# Fitting a minibinder to tRNA(adenine(34)) deaminase

The site on tRNA(adenine(34)) deaminase from Dependentiae bacterium posed a mixed chemical problem. Its helices and loops offered greasy side chains to cover, interspersed with polar groups that needed hydrogen-bond partners once shielded from water. The binder had 65 residues. All structures and binding outcomes here were computed, and none was measured.

Target sequence: MGAQKSDNFFMQQALKEAEKAALKNEVPVGAVVVNESGDILGRSYNQTIKKNSPLGHAEIVAISKAAHALNDWRLDGCTLYVTLEPCALCMQLIIMSRITRVVYGAVSPLFGYSRDKHCIFDLSRMPLVVEKGIEAEAAQTLLKQFFTKKRSQVHGTKKITKSRARKDQKKIVGA

Starting binder: NNEEKEIKRVEKRAEELAKEFMKKIKKKYGEDVEIAGYVVEYDRKKKKFKFLIMLKNGEIVYVEK

The predicted pose of the binder on its target:
Amino acid sequence: MGAQKSDNFFMQQALKEAEKAALKNEVPVGAVVVNESGDILGRSYNQTIKKNSPLGHAEIVAISKAAHALNDWRLDGCTLYVTLEPCALCMQLIIMSRITRVVYGAVSPLFGYSRDKHCIFDLSRMPLVVEKGIEAEAAQTLLKQFFTKKRSQVHGTKKITKSRARKDQKKIVGA
Amino acid sequence: NNEEKEIKRVEKRAEELAKEFMKKIKKKYGEDVEIAGYVVEYDRKKKKFKFLIMLKNGEIVYVEK
């Protein structure tokens, strides 16, 4: 009878993945997929720039890795931990994969599923348990540090890009 | 009402596109490939569909139209 690991523990694992993304100059989002026994079936970080594709989203890569490990798309009873609120498309994939619970850290005010004004599918009626705010401050800090660094790099290159850096930060924080 | 009719039109169009994309996947990956299903987002402003198509082995294919 082993000790059960907490949501905070698994979100910390996702945050470690997010740090890997930051080191690769990717928006620092991380994700882990965990089965009912507490095993991590898949883990990944955001690779959107590297893959030049939505397939680089941390949650999508983590889901795919978990499914490949089982050779089965069905992730019944699994929980997805992700450091940033998923977008609507990713939430649909999470549900289609039969993941029953999503835990996320930071809110995504521009691109999160809860604020997607362009999607016509009603995700609130989907059979999915969603918990938000686990390790939210750590996730927010990592994102803020990342975008502060990006602003310094842009500002140091061109002084006239200060207003563009503010726009980019507002835009990126939503992602 | 009009919103409900628009949703049904979009859903029907999404199903038609999904069938088209599944045929293309079988041509590309072989007739034996097993498709688990798809998820779709419709951007009403851009009038664009985004698909994630899940294969039964866990591979995910992304397409837009």
């Amino acid at each position: 009878m082993g000790a059960q690991k907490s949501d905070n523990f698994f979100m910390q694992q996702a945050l470690k993945e997010a740090e890997k993304a930051a080191l690769k100059n990717e928006v620092p989002v991380g994700a882990v997929v965990v089965n009912e026994s507490g095993d991590i079936l898949g883990r990944s970080y955001n690779q959107t720039i590297k893959k030049n594709s939505p397939l680089g989203h941390a949650e999508i890569v983590a889901i795919s890795k978990a499914a490949h490990a089982l050779n089965d798309w069905r992730l019944d009873g699994c929980t997805l931990y992700v450091t940033l609120e998923p977008c609507a498309l990713c939430m649909q994939l999470i549900i289609m994969s039969r993941i029953t619970r999503v835990v996320y850290g930071a809110v995504s005010p521009l691109f999160g599923y809860s604020r997607d004004k362009h999607c016509i599918f009603d995700l609130s009626r989907m059979p999915l348990v969603v918990e938000k705010g686990i390790e939210a401050e750590a996730a927010q800090t990592l994102l803020k540090q990342f975008f502060t660094k990006k602003r310094s790099q842009v500002h140091g290159t061109k002084k006239i890009t200060k207003s563009r850096a503010r726009k980019d930060q507002k835009k990126i924080v939503g992602a | 009402n009009n919103e409900e009719k628009e949703i049904k039109r979009v859903e029907k169009r999404a199903e038609e596109l999904a069938k088209e994309f599944m045929k293309k996947i079988k041509k590309k990956y072989g007739e034996d490939v097993e498709i688990a299903g798809y998820v779709v987002e419709y951007d009403r402003k851009k009038k664009k569909f985004k698909f994630l198509i899940m294969l039964k082995n866990g591979e995910i294919v992304y397409v837009e139209k």

In the starting model, the binder's three strands made most of the contact. Its Val39, Leu52 and Met54 covered a nonpolar patch around the target's Leu89, Leu93 and Met96. Its 56–58 turn formed backbone hydrogen bonds with the target's Trp73, His68 and Ser64. Every swap below was made in the binder, and each step was built on and compared with the best design so far.

## 1. Asp32Lys

With Asp32Lys, the complex was predicted to be less stable. This loop position had no lasting contact with the target, yet reversing its charge left the binder without a reliable placement. The contacts did not explain the loss, and the swap was dropped.

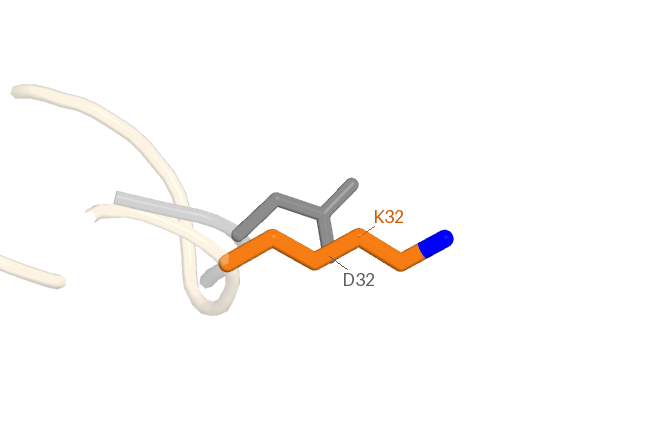
Asp32Lys overlaid on the earlier pose, with the old side chain gray and the new one orange; target residues, blue in these close-ups, are too distant to appear. The close-ups each come from a single predicted structure, whose polar contacts are dashed; the discussion ignores those that don't recur across predictions.

## 2. Gly37Gln, Tyr42Leu, Asp43His and Arg44Lys

For the Gly37Gln, Tyr42Leu, Asp43His and Arg44Lys variant, the predicted result was a loss in binding. Gly37 had grazed the target's Met96, Tyr42 had brushed its His118 and Ile120, and Arg44 had rested on that isoleucine. Asp43 had no regular partner. Shorter side chains at 42 and 44 may have uncovered the target loop, but the new placement was too uncertain to tell. The starting design stayed.

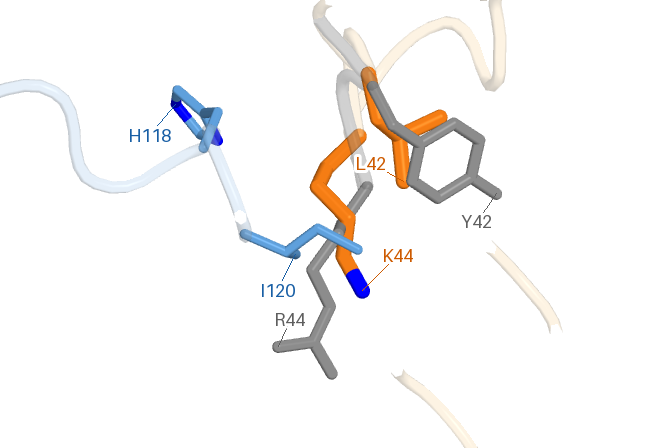
Arg44Lys and Tyr42Leu overlaid on the earlier pose, beside target His118 and Ile120.

## 3. Asn2Glu, Lys26Arg, Ala36Asn and Val39Ile

After Asn2Glu, Lys26Arg, Ala36Asn and Val39Ile, modelled binding was worse, with no dependable docking. The two helix positions had been clear of the target. Ala36 had lain against the target's Trp73, and Val39 against its Gln92, Leu93 and Met96. Both strand swaps added bulk at existing contacts and may have crowded them. None of the four was kept.

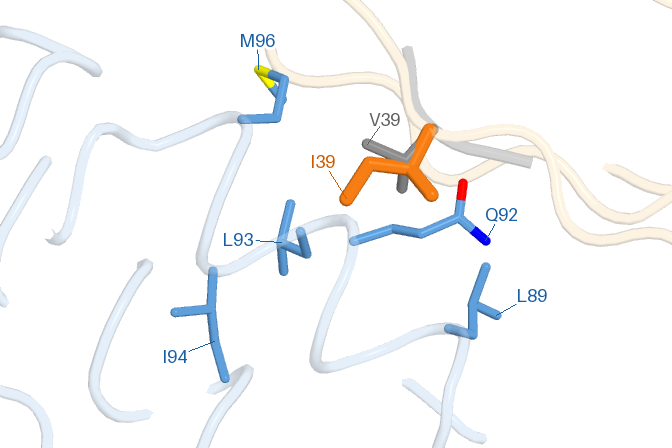
Val39Ile overlaid on the earlier pose, among target Leu89, Gln92, Leu93 and Met96.

## 4. Glu41Asp, Arg44Tyr, Lys56Phe and Gly58Phe

With Glu41Asp, Arg44Tyr, Lys56Phe and Gly58Phe, predicted binding worsened, and the set was discarded. Aspartate preserved the negative charge that Glu41 had held near the target's Asp116. Rings replaced Arg44, beside target Ile120, and the turn residues bonded to target Trp73 and Ser64. Glycine allows backbone angles that phenylalanine tolerates poorly, so the turn may have been strained, though no trustworthy pose emerged to show it.

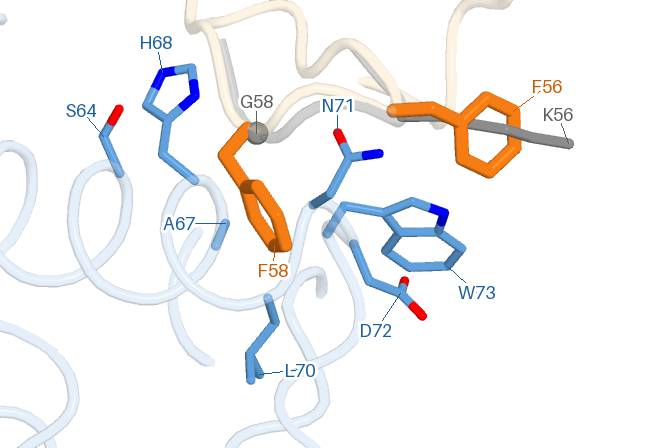
Gly58Phe and Lys56Phe overlaid on the earlier pose, near target Ser64, His68 and Trp73.

## 5. Ala36Glu and Tyr62Arg

The sequence containing Ala36Glu and Tyr62Arg was predicted to bind more loosely, and its position was unresolved. Ala36 had met the target's Trp73, while Tyr62, on the third strand, had covered its Pro54 and Leu55. Charged groups are costly to strip of water, which plausibly made them poor partners for these surfaces. Neither swap was retained.

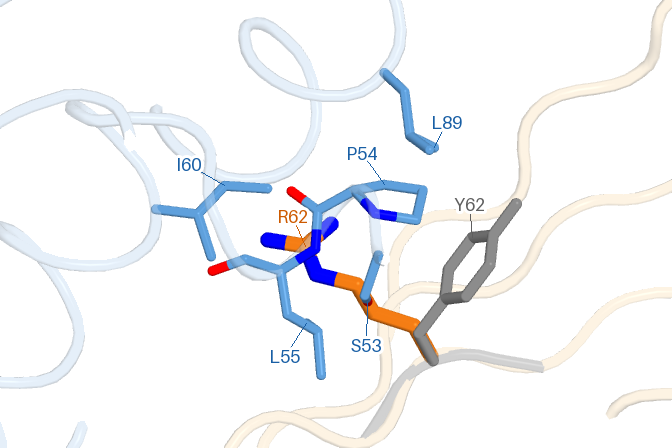
Tyr62Arg overlaid on the earlier pose, beside target Pro54 and Leu55.

## 6. Ala36Lys and Leu55Met

For the binder carrying Ala36Lys and Leu55Met, the computed association was disfavored, with no convincing arrangement of the complex. Both positions had bordered the target's Trp73, the binder's Leu55 only lightly. Asparagine, glutamate and lysine at 36 had now all appeared in losing variants, suggesting a preference for something small and nonpolar, although each had come with other swaps. The starting design remained the best so far.

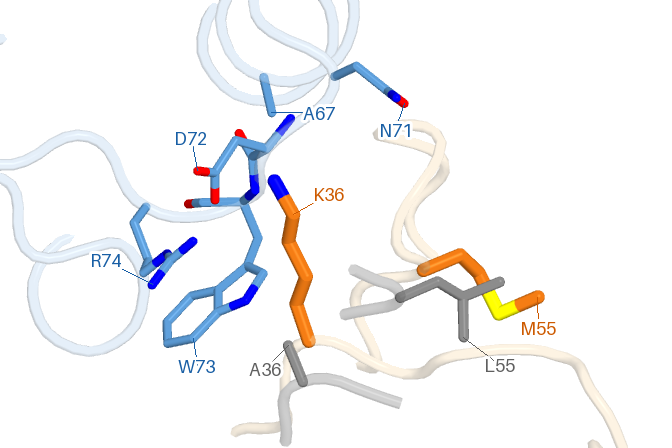
Ala36Lys and Leu55Met overlaid on the earlier pose, near target Asp72, Trp73 and Arg74.

## 7. Leu55Lys, Lys56Glu, Glu59Pro and Tyr62Phe

With Leu55Lys, Lys56Glu, Glu59Pro and Tyr62Phe, the complex was expected to be less stable, and the binder could not be placed with confidence. The first two swaps altered charge beside the target's Trp73. Phe62 kept the ring that had covered target Pro54 and Leu55 but lacked its hydroxyl. Proline, at a position that had skimmed target His68, removed a backbone NH and may have distorted the third strand. All four were set aside.

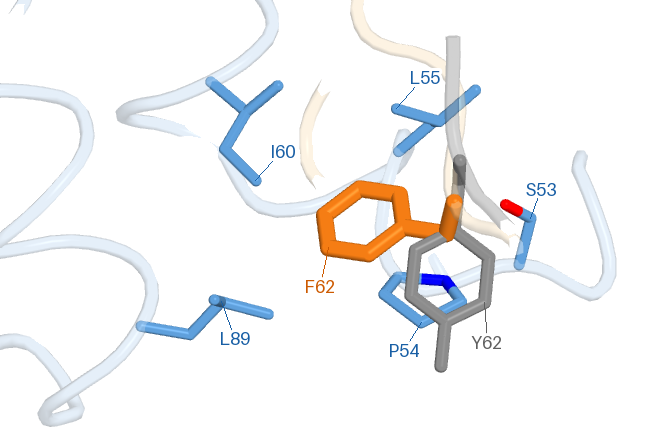
Tyr62Phe overlaid on the earlier pose, next to target Pro54 and Leu55.

## 8. Glu20Lys and Val40Phe

For the Glu20Lys and Val40Phe variant, the predicted result was a large gain in binding. Helix position 20 stayed out of contact. On the first strand, Val40 had touched the target's Phe121 and bonded through its backbone to Gln92, whereas Phe40 lay against target Ile172 in a shifted pose.

The binder's Val39 now reached target Leu89, its Glu59 hydrogen-bonded to His68, and its Ile60 met the target's Ile60. Its Val10 left target Ile120, and its Glu41 traded the repulsion from Asp116 for a salt bridge with Lys171. The larger nonpolar ring probably encouraged this reseating, but the swaps were not tested apart. Both were carried forward.

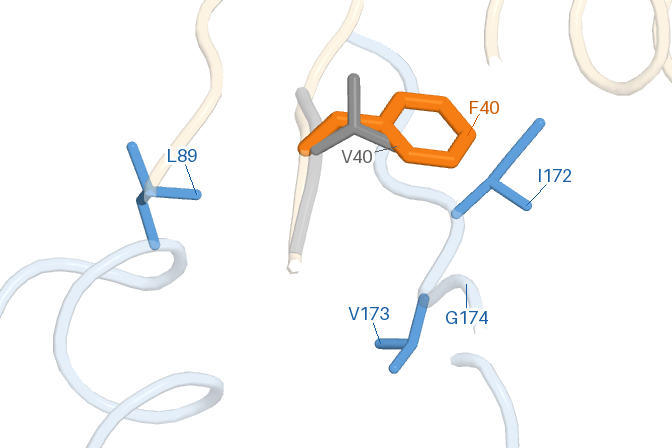
Val40Phe, with the old binder overlaid on the new pose, near target Leu89, Ile172 and Val173.

## 9. Glu41Tyr

After Glu41Tyr, modelled binding was better than that of the best design so far. The salt bridge to the target's Lys171 disappeared. Instead, the tyrosine nestled against target Ala88, Leu89, Asp116 and Cys119 and hydrogen-bonded to Asp116. A neutral ring with a hydroxyl seemed well suited to a nonpolar surface with an acid at its edge.

The pose moved again. The binder's Phe40 gained the backbone bond to target Gln92 and contact with Ile120 and Phe121, while its Val39 slipped off Leu89. Tyr41 was kept.

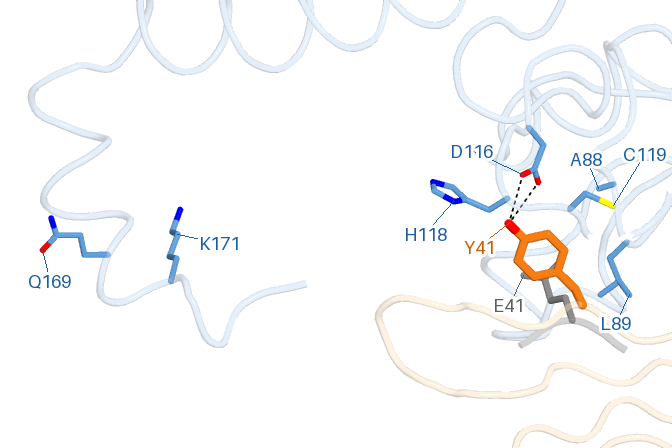
Glu41Tyr among target Ala88, Leu89, Asp116, Cys119 and Lys171.

## 10. Glu15Arg, Met22Ala, Phe49Tyr and Glu59Thr

With Glu15Arg, Met22Ala, Phe49Tyr and Glu59Thr, predicted binding improved. Positions 15 and 22 in the helix and 49 in the second strand had no persistent target contact before or after. Thr59 hydrogen-bonded to the target's His68, as glutamate had. Threonine favors strands and may have steadied this one, but the contacts offered no clear reason for the gain. All four swaps went forward.

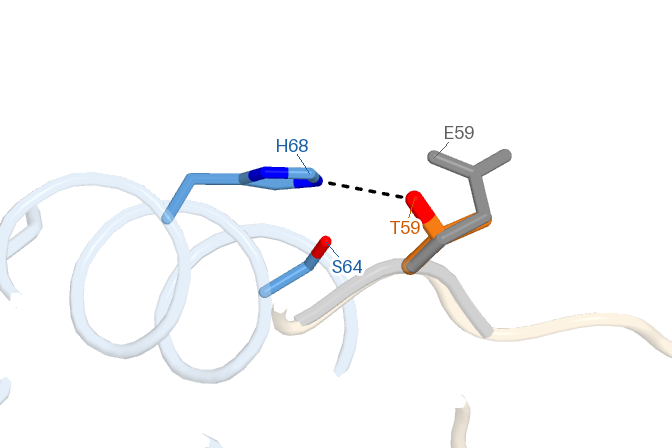
Glu59Thr beside target Ser64 and His68.

## 11. Glu11Gln, Met54Gln, Thr59Asp and Tyr62Ile

The sequence containing Glu11Gln, Met54Gln, Thr59Asp and Tyr62Ile was predicted to bind far more loosely, with no credible docking. Glu11 had only skirted the target's Ile120 and Phe121. Met54 had bridged its Trp73 and Met96, where a polar amide would probably fit poorly. The hydroxyl bonded to target His68 and the ring over Pro54 and Leu55 also went, so no single cause stood out. The step 10 design stayed.

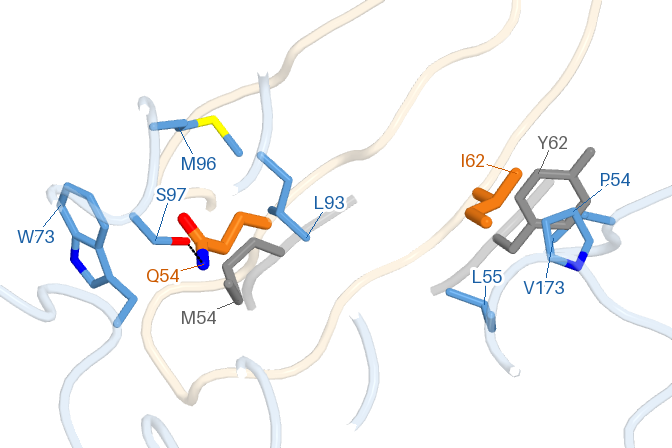
Met54Gln and Tyr62Ile with target Pro54, Leu55, Trp73 and Met96.

## 12. Glu11Asp, Phe40Trp, Lys50Met and Asn57Thr

For the binder carrying Glu11Asp, Phe40Trp, Lys50Met and Asn57Thr, the computed association was strongly disfavored. Asp11 fell out of touch with the target, and Met50 grazed only its Leu89, where lysine had also reached Ala175. Trp40 retained the bond to target Gln92 and contact with Ile120 but lost Phe121, so the bigger ring brought no new partner. Positions 57 and 59 both lost their hydrogen bonds to target His68, perhaps because branched Thr57 reshaped the turn. The set was rejected.

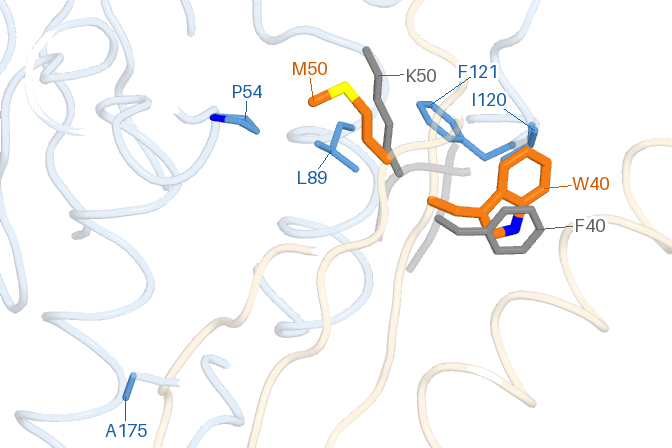
Phe40Trp and Lys50Met with target Leu89, Ile120, Phe121 and Ala175.

## 13. Val39Leu and Lys50Ile

With Val39Leu and Lys50Ile, the complex was predicted to be much less stable. Leu39 added the target's Leu89 to valine's partners, and Ile50 gave up lysine's faint contacts. The binder's Leu52 and Met54 picked up target Leu55 and Leu93, respectively. However, Phe40 lost its backbone bond to target Gln92, and both it and the binder's Ile7 left Ile120. Extra bulk at 39 may have pried its neighbor away. Neither swap was kept.

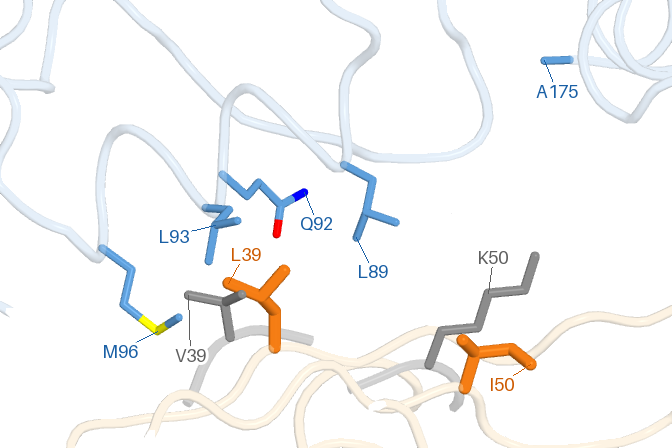
Val39Leu and Lys50Ile with target Leu89, Gln92, Leu93, Met96 and Ala175.

## 14. Tyr41Lys, Lys50Arg, Lys56Glu and Gly58Asn

For the Tyr41Lys, Lys50Arg, Lys56Glu and Gly58Asn variant, the predicted result was a large loss, and the pose was indeterminate. Lys41 could in principle have paired with the target's Asp116, but it lacked the ring that had covered Ala88, Leu89 and Cys119. Arg50 preserved a peripheral charge, while the other swaps altered the turn bonded to target Trp73 and Ser64. The lost ring or a disturbed turn could have been responsible. All were dropped.

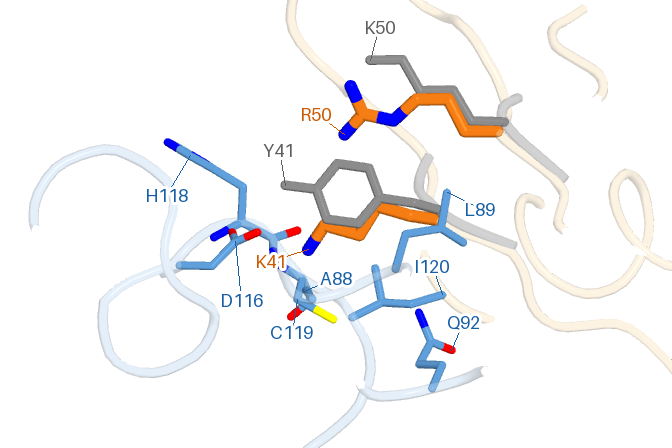
Tyr41Lys and Lys50Arg overlaid on the earlier pose, near target Ala88, Leu89, Asp116 and Cys119.

## 15. Tyr38Met and Tyr62Ile

After Tyr38Met and Tyr62Ile, modelled binding was far worse. Met38 brushed the target's Met96 as tyrosine had, and Ile62 still lay on its Pro54 and Leu55. Only the contact between binder Ile7 and target Ile120 vanished, which hardly explained so large a drop. The rings may have provided broader cover or supported the binder's own fold, and both tyrosines stayed.

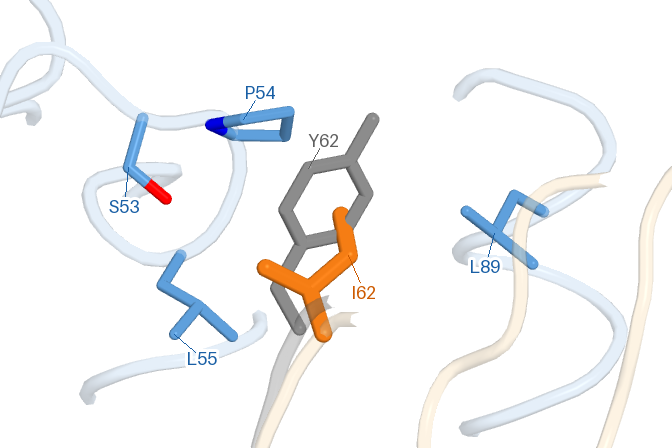
Tyr62Ile beside target Pro54 and Leu55.

## 16. Glu11Met, Val39Ile, Lys50Ala and Lys56Met

With Glu11Met, Val39Ile, Lys50Ala and Lys56Met, predicted binding worsened sharply. Met11 skimmed the target's Phe121 and Asp122, and Ala50 only its Leu89. Ile39 gained target Leu89 but lost Leu93, while Met56 preserved lysine's backbone bond and contact with Trp73. Target His68 gained a bond from the backbone of Thr59 but lost the one from Asn57, and binder Ile7 left target Ile120. Crowding at 39 was again a possible cause, and the swaps were discarded.

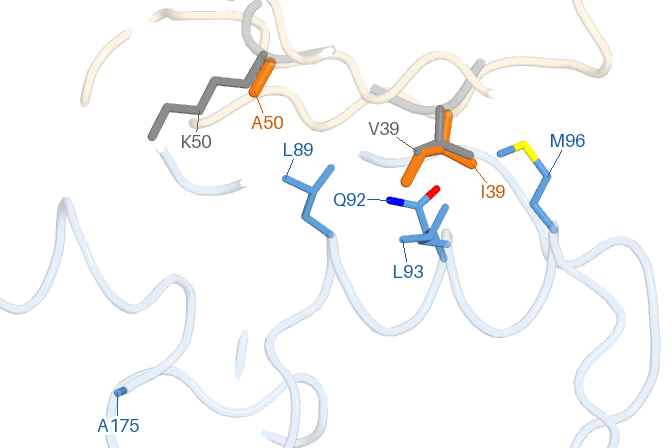
Val39Ile and Lys50Ala with target Leu89, Gln92, Leu93, Met96 and Ala175.

## What the predictions favored at this site

The best design overall came from step 10 and carried Glu15Arg, Glu20Lys, Met22Ala, Val40Phe, Glu41Tyr, Phe49Tyr and Glu59Thr. It had a confidently modelled interface and was predicted to bind far better than the start.

Final binder: NNEEKEIKRVEKRARELAKKFAKKIKKKYGEDVEIAGYVFYYDRKKKKYKFLIMLKNGTIVYVEK

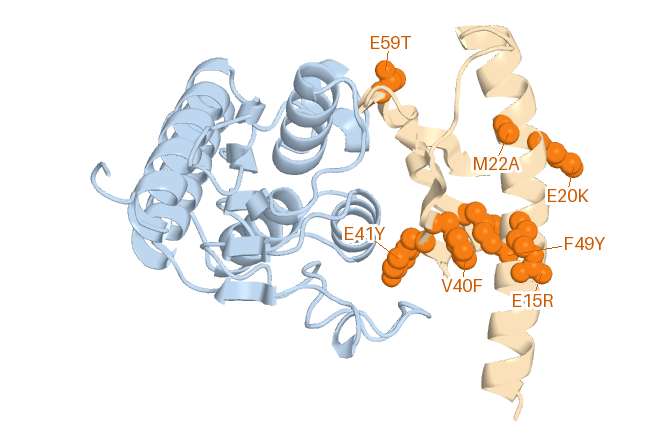
The final complex, with the target pale blue, the binder pale orange and side chains that differ from the start as orange spheres.

The predictions favored two aromatic residues on the binder's first strand. Phe40 covered target Ile120 and Phe121, alongside the helix's Ile7 and Val10 on Ile120. Tyr41, the only gain isolated as a single swap, combined a ring over target Leu89 with a hydrogen bond to Asp116.

Elsewhere they favored small nonpolar Ala36 against target Trp73, compact Val39 against Leu93 and Met96, and hydrophobic Leu52 and Met54 over the same region. The binder's Ile60 and Tyr62 covered the area around target Leu55. Its Lys56, Asn57 and Gly58 turn supplied backbone bonds to target Trp73, His68 and Ser64, with Thr59 as a further polar partner for His68.

Variants with polar residues at 36 or 54, more bulk at 39 or 40, an altered 56–58 turn, or a replacement for Tyr41, Lys50 or Tyr62 all fared worse in the predictions. Those swaps came in groups, so each remained only a suspect. Asp32Lys lost on its own, a warning that even a position away from the target could matter.